Client: This site mixes greasy patches with lysines, arginines and exposed backbone, so a binder has to cover hydrophobic surface without stranding polar groups. The target is a dual OB-containing domain-containing protein from Gammaproteobacteria, possibly just one domain of it.

Target sequence: MPSVQIVILAKSVKHGEHCVAGKCISTRRWYRPVSNLAGAELNHNQVMYRNIHGTYSVRPLQKIQMSFLQHAPLIHQPDNYLIDGIMWQQKYKINLDELD

Starting minibinder, 94 residues: GYKKYSFKYGSFKETIERRKNPEDKNKYYYIIRAGNSQTTFYDDDAFKKLVATFKLIKRRLKAGEEDDPSVPPEEEEEEEEDEDLDFEEEEEED

Predicted complex (target, then binder):
């Protein structure tokens, strides 16, 4: 699938499982990355992004470029997308008007 | 019980519904909708963090602030490492 630019809006961690959700800048659709087709949450290494300074965990209001293996909808979570194992990238500029 | 709110930030509007979990009367889940797109949180903590993020967006839009991308994100990484030490699942998810 083509990559998407997502503004991170929710990030929580419980028992080593990471819930990440955000909105695509161009389509304004929700994206929730999952680690399998059953909608499993992510581990620490799967919520990392890379920039010129190193590798870090995502946090709210960052603009992150992600790619996915496939759409992985569940009845209650149609916004699930299966991660493809490719490291996420941080875009330097975030403009909150892009959420407009 | 059931509650409904909306958040507006810029031209975005999110409709949020809190509903009781049909399998456990003491648990809630949250459906957030924007047009034909939606996401669902089964965790109060994740929802509270979303609300905090929405409030921050509204404040930044009102003030005209933008992020400064020249600042390294290392300080935020320390916060993430604390989260990796695991919290108990204390929030009502089921």
């Amino acid at each position: 699938m083509p990559s998407v630019q997502i503004v991170i809006l929710a990030k929580s961690v419980k028992h080593g499982e990471h819930c990440v959700a955000g909105k695509c800048i161009s389509t304004r659709r929700w994206y929730r990355p999952v680690s399998n087709l059953a909608g499993a949450e992510l581990n620490h290494n799967q919520v990392m992004y890379r920039n010129i300074h190193g590798t870090y965990s995502v946090r709210p209001l960052q603009k992150i470029q992600m790619s996915f293996l496939q759409h992985a909808p569940l009845i209650h979570q149609p916004d699930n997308y299966l991660i493809d194992g490719i490291m996420w990238q941080q875009k330097y500029k975030i403009n909150l008007d892009e959420l407009d | 019980g059931y509650k409904k709110y909306s958040f507006k930030y810029g031209s975005f509007k999110e409709t949020i519904e809190r509903r009781k979990n049909p399998e456990d009367k003491n648990k809630y889940y949250y459906i957030i909708r924007a047009g034909n797109s939606q996401t669902t949180f089964y965790d109060d903590d994740a929802f509270k963090k979303l609300v905090a993020t929405f409030k921050l967006i509204k404040r930044r839009l009102k003030a005209g602030e933008e992020d400064d991308p020249s600042v390294p994100p290392e300080e935020e990484e320390e916060e993430e490492e604390d989260e990796d030490l695991d919290f108990e699942e204390e929030e009502e998810e089921d």

Consultant: The structures and binding changes we discuss are all computed, with no measurement to confirm them. Each candidate is compared with the current lead, initially this minibinder.

Client: In its fourth strand, Thr39 touches target Trp30 and hydrogen-bonds to Asp79. In its first helix, Lys49 lies against target Lys11 and Ser12. Would Thr39→Val/Lys49→Ser mature affinity?

Consultant: Yes, by prediction, and this becomes the current lead. Val39 contacts target Trp30 and Arg32, while binder Ser37 and Gln38 take over bonding to Asp79. Ser49 meets target Ala10 and bonds to the Lys11 backbone. Better nonpolar packing or less lysine repulsion could be responsible.

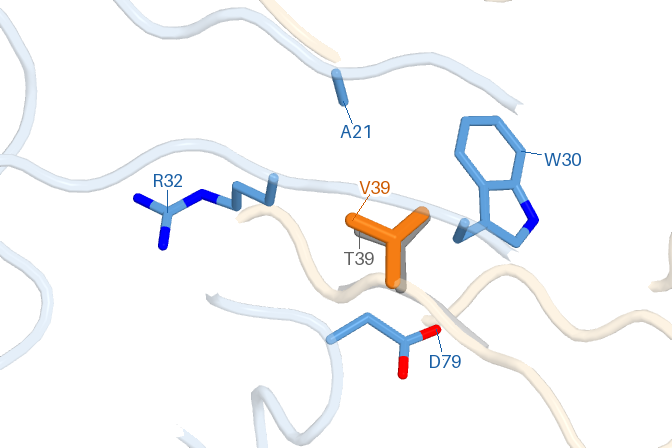
Thr39→Val near target Ala21, Trp30, Arg32 and Asp79, with the old side chain gray, the new one orange and target residues blue. In every panel, a dashed line is a polar contact in that particular model; a bond that most other predictions lack is treated as absent in the text.

Client: Second-strand Glu14 forms a salt bridge with target Lys23 and a hydrogen bond with Trp30. Thr40 bonds to the target's His76 backbone and to Gln77. Does Glu14→Asn/Thr40→Val favour binding?

Consultant: It disfavours binding in the prediction. Asn14 only grazes its partners, and Val40 keeps just the backbone bond to Gln77. Losing either the charge or the hydroxyl could explain it.

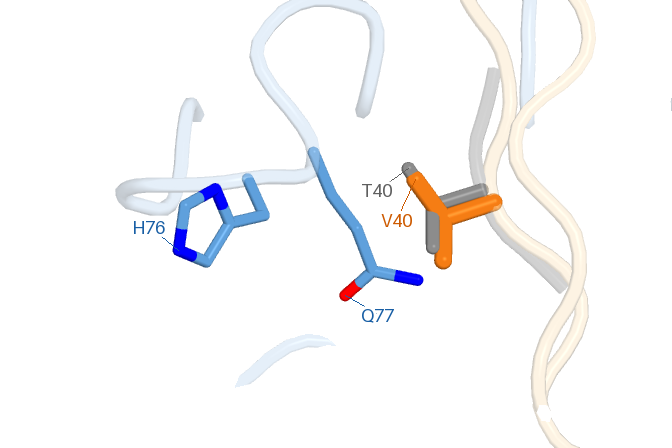
Thr40→Val beside target His76 and Gln77.

Client: Second-strand Phe12 rests against target Lys23 and Arg28, and first-helix Leu56 against target Leu61. Does Phe12→Val/Leu56→Asn improve or worsen binding?

Consultant: Neither; it is predicted to be about neutral. Val12 touches target Asp100 instead, and Asn56 still reaches Leu61, suggesting some tolerance at both positions.

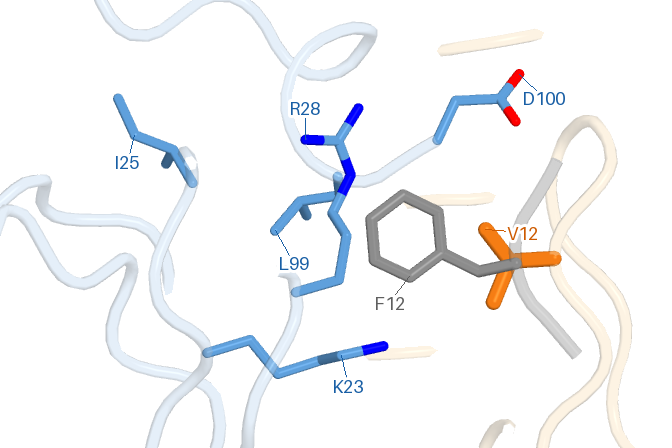
Phe12→Val among target Lys23, Ile25, Arg28, Leu99 and Asp100.

Client: Glu66 sits in a loop without lasting target contact. What does Glu66→Leu do to affinity?

Consultant: It leaves predicted affinity about the same. The binder settles differently, but leucine finds no partner either.

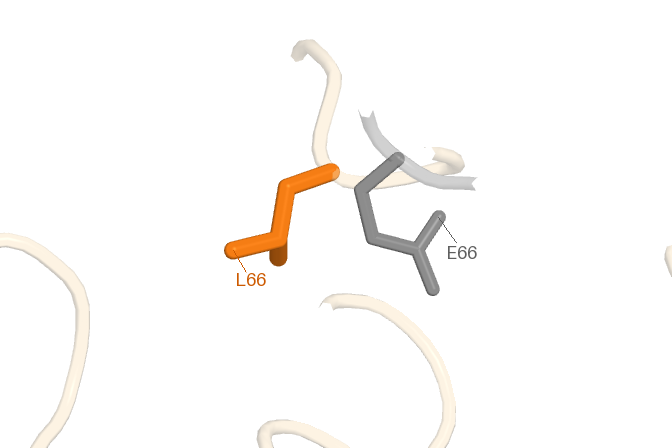
Glu66→Leu, with no target residue near enough to draw.

Client: Back to Phe12, against target Lys23 and Arg28, and Thr40, bonded to His76 and Gln77. How does binding shift with Phe12→Glu/Thr40→Tyr?

Consultant: Predicted binding shifts sharply downward. Glu12 hardly reaches Arg28, and Tyr40 leans on target His76 and Pro78 without either hydrogen bond. Ring contact may be a poor substitute for those bonds, though the new charge could also hurt.

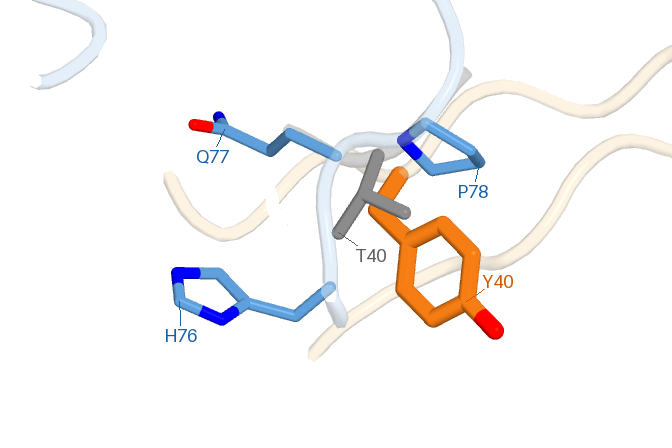
Thr40→Tyr beside target His76, Gln77 and Pro78.

Client: Fourth-strand Ser37 touches target Arg29 and hydrogen-bonds to Asp79 and the Trp30 backbone. Would Ser37→Ala mature affinity?

Consultant: No, it erodes predicted affinity. Alanine merely brushes target Arg28, Arg29 and Trp30. As the only mutation, it points to the hydroxyl as a useful anchor.

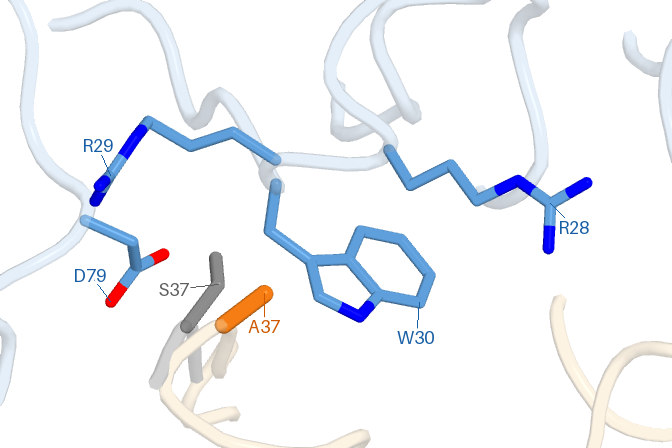
Ser37→Ala near target Arg28, Arg29, Trp30 and Asp79.

Client: First-helix Leu50 nestles against target Leu9 and Trp30. Does Leu50→Val favour binding?

Consultant: It is expected to disfavour binding. Valine contacts target Ala10 instead. It is probably too short to span that hydrophobic patch, and its branched shape suits helices less well.

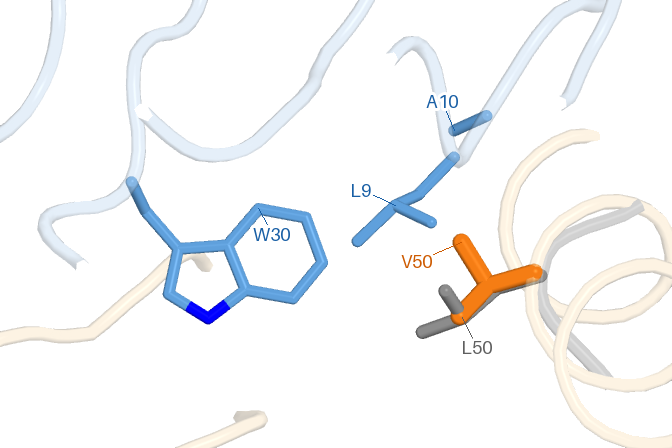
Leu50→Val near target Leu9, Ala10 and Trp30.

Client: Gln38 touches target Pro78 and bonds through its backbone to Asp79, while Thr40 holds His76 and Gln77. Does Gln38→Lys/Thr40→Asp improve or worsen binding?

Consultant: It worsens predicted binding greatly, and the binder repositions. Lys38 keeps glutamine's contacts, whereas Asp40 all but lets go. That casts suspicion on position 40, although every replacement there comes with another mutation.

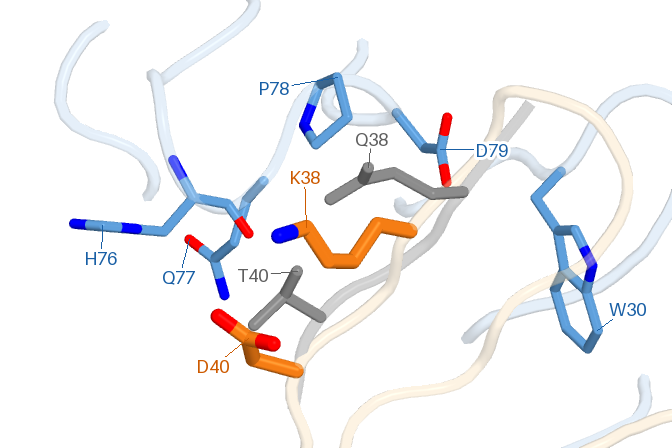
Gln38→Lys/Thr40→Asp near target Trp30, His76, Gln77, Pro78 and Asp79.

Client: Take Gln38 alone, beside target Pro78 and Asp79. What does Gln38→Met do to affinity?

Consultant: Modelled affinity stays about level. Methionine keeps the Pro78 contact without the backbone bond to Asp79, so that bond appears dispensable.

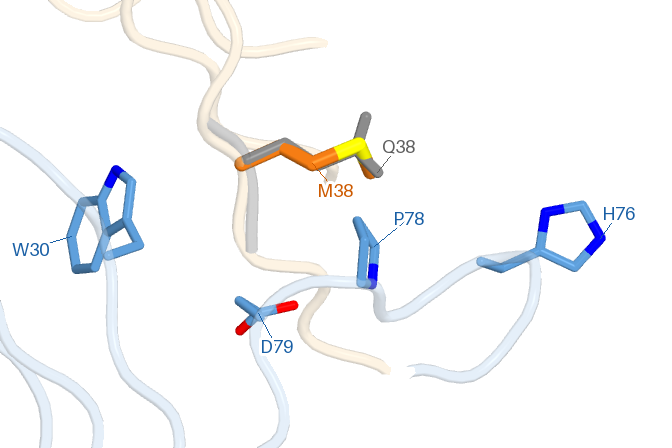
Gln38→Met near target Trp30, His76, Pro78 and Asp79.

Client: In the first helix, Thr53 bonds to the target's Leu9 backbone and touches Leu9, Pro60 and Leu61, while Arg60 skims that leucine at 61. How does binding shift with Thr53→Ile/Arg60→Lys?

Consultant: Downward, in the model. Ile53 keeps the packing but loses the hydrogen bond, and Lys60 reaches target Leu96. Covering a backbone polar group without pairing it may be costly, though the lysine's share is unknown.

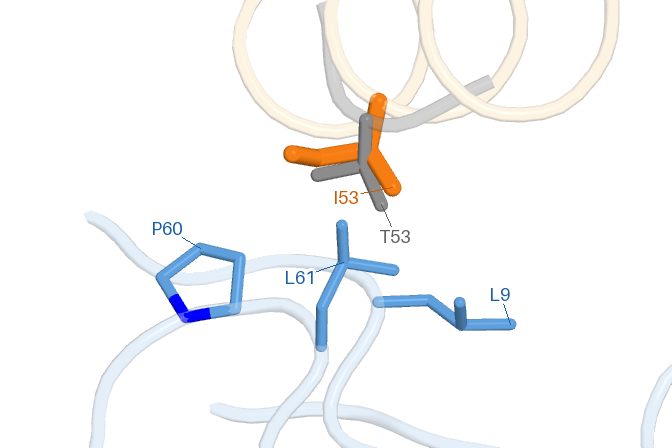
Thr53→Ile against target Leu9, Pro60 and Leu61.

Client: Third-strand Ile32 touches target Trp30. Asp43 bonds to target Ser12 and pairs with Lys14, though it lies near Glu41. Would Ile32→Trp/Asp43→Thr mature affinity?

Consultant: No, predicted affinity erodes badly. Trp32 adds contact with target Leu9, but Thr43 scarcely reaches Ser12 and has no salt bridge. The missing charge, crowding by tryptophan, or both could be responsible.

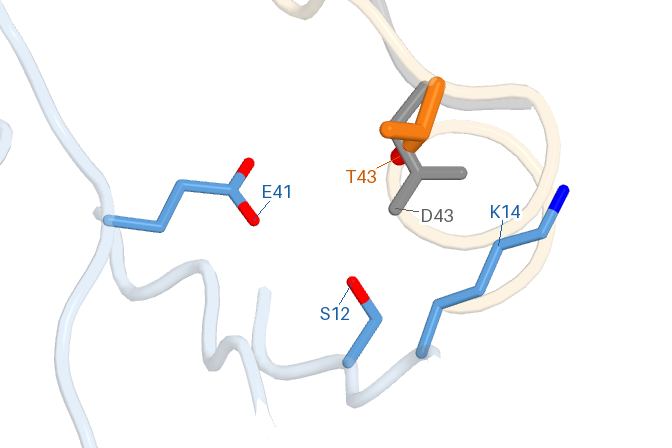
Asp43→Thr near target Ser12, Lys14 and Glu41.

Client: Glu14 engages target Lys23 and Trp30, and first-helix Phe54 just grazes Leu9. Does Glu14→Tyr/Phe54→Leu favour binding?

Consultant: It strongly disfavours binding, by prediction. The binder sits differently, Tyr14 bonds to the target's Leu99 backbone, and Leu54 has no lasting contact. The salt bridge is gone again, but Phe54 might also support the binder's fold.

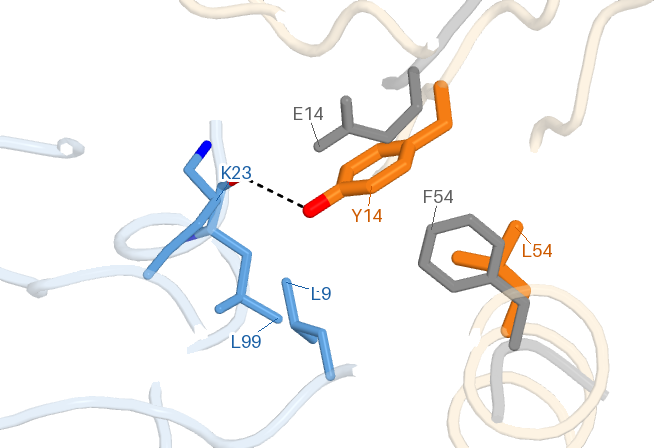
Glu14→Tyr/Phe54→Leu near target Leu9, Lys23 and Leu99, with the old binder overlaid on the new pose.

Client: Returning to Gln38, next to target Pro78 and Asp79, does Gln38→His improve or worsen binding?

Consultant: It worsens computed binding. Histidine keeps both contacts, so they don't explain it. Binder Ser11 and Phe12 lose contacts with target Arg28 and Lys23 respectively, but similar losses accompany the neutral Phe12→Val/Leu56→Asn.

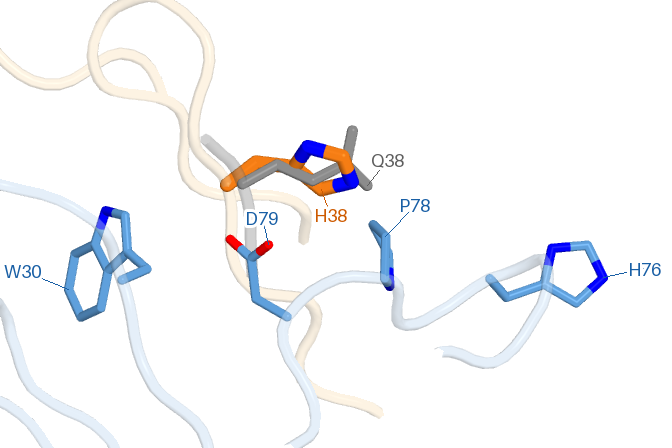
Gln38→His near target Trp30, His76, Pro78 and Asp79.

Client: Val39 touches target Trp30 and Arg32, and nearby Tyr42 rests on Gln77. What does Val39→Thr/Tyr42→Asn do to affinity?

Consultant: It reduces predicted affinity. Thr39 loses Arg32, and Asn42 hardly reaches Gln77. Binder Thr40 and Phe41 also lose hold of target Gln77 and Cys19 respectively, so the strand seems to loosen. Neither mutation can be singled out.

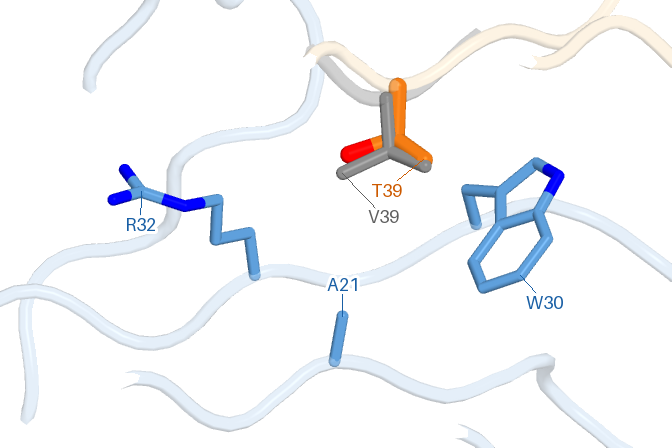
Val39→Thr near target Ala21, Trp30 and Arg32.

Client: First-helix Ala46 lightly brushes target Ala10, Ser12 and Cys19. How does binding shift with Ala46→Gly?

Consultant: It shifts upward in the prediction, making this the current lead. Glycine only skims Ser12, but the binder reseats. Its Tyr9 and Phe12 reach target Leu96, and its Ala34 backbone bonds to Lys23, while the Ser11 bonds to Arg28 and the Phe12 contact with Lys23 disappear. Removing the methyl group may make room for this arrangement.

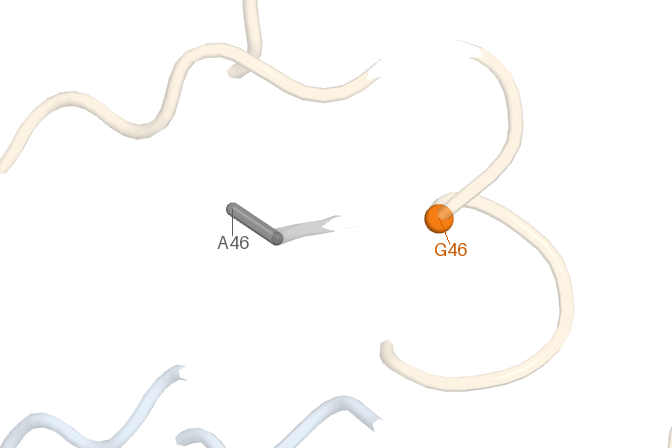
Ala46→Gly, with the old binder overlaid on the new pose and no target residue near enough to draw.

Client: First-helix Ala52 has no lasting target contact, and second-helix Glu80 grazes target Val13. Would Ala52→Lys/Glu80→Phe mature affinity?

Consultant: No, predicted affinity stays roughly flat. Binder Phe41 gains contact with target Arg32, but neither new side chain engages the target, which probably explains the indifference.

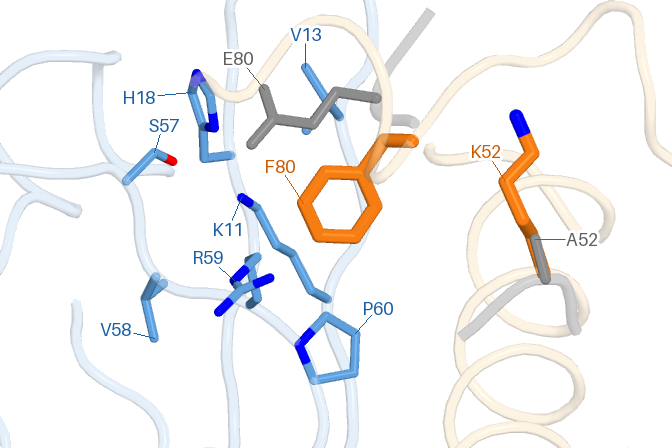
Ala52→Lys/Glu80→Phe near target Lys11, Val13, His18, Ser57, Val58, Arg59 and Pro60.

Client: Which design comes out best overall?

Consultant: The one carrying Thr39→Val/Ala46→Gly/Lys49→Ser. It is predicted to bind far better than the start, with a confidently modelled interface.

Final sequence: GYKKYSFKYGSFKETIERRKNPEDKNKYYYIIRAGNSQVTFYDDDGFKSLVATFKLIKRRLKAGEEDDPSVPPEEEEEEEEDEDLDFEEEEEED

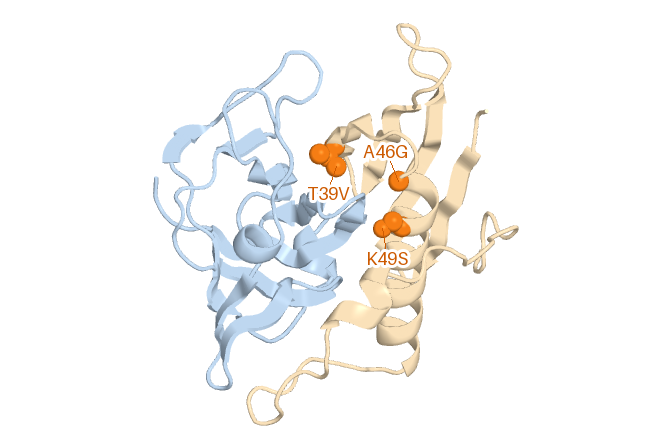
The final complex, with the target pale blue, the binder pale orange and side chains that differ from the start as orange spheres.

Client: So what does this target want from a binder?

Consultant: The predictions favour a strand combining nonpolar packing with well-placed hydrogen bonds. Binder Val39 and Phe41 cover the target's Ala10, Cys19, Ala21 and Trp30 surface, flanked by the Ser37 hydroxyl and by Thr40 and Tyr42 at the target's His76 and Gln77 loop. An acidic residue faces target Lys14, a role that passes from Asp43 to Asp44 in the final model.

Along the first helix, they favour glycine at 46, leucine over valine at 50, and probably small hydroxyl-bearing residues at 49 and 53 to meet target backbone. Binder Phe12, Ile57 and Leu61 cover the leucine-rich patch around target Leu9 and Leu96.

They argue against removing the Ser37 hydroxyl or putting histidine at 38. Replacing Glu14, Thr40 or Asp43 also looks risky, though that evidence comes from paired mutations. Adding hydrophobic side chains where they find no partner, as at 66 and 80, brings no predicted gain.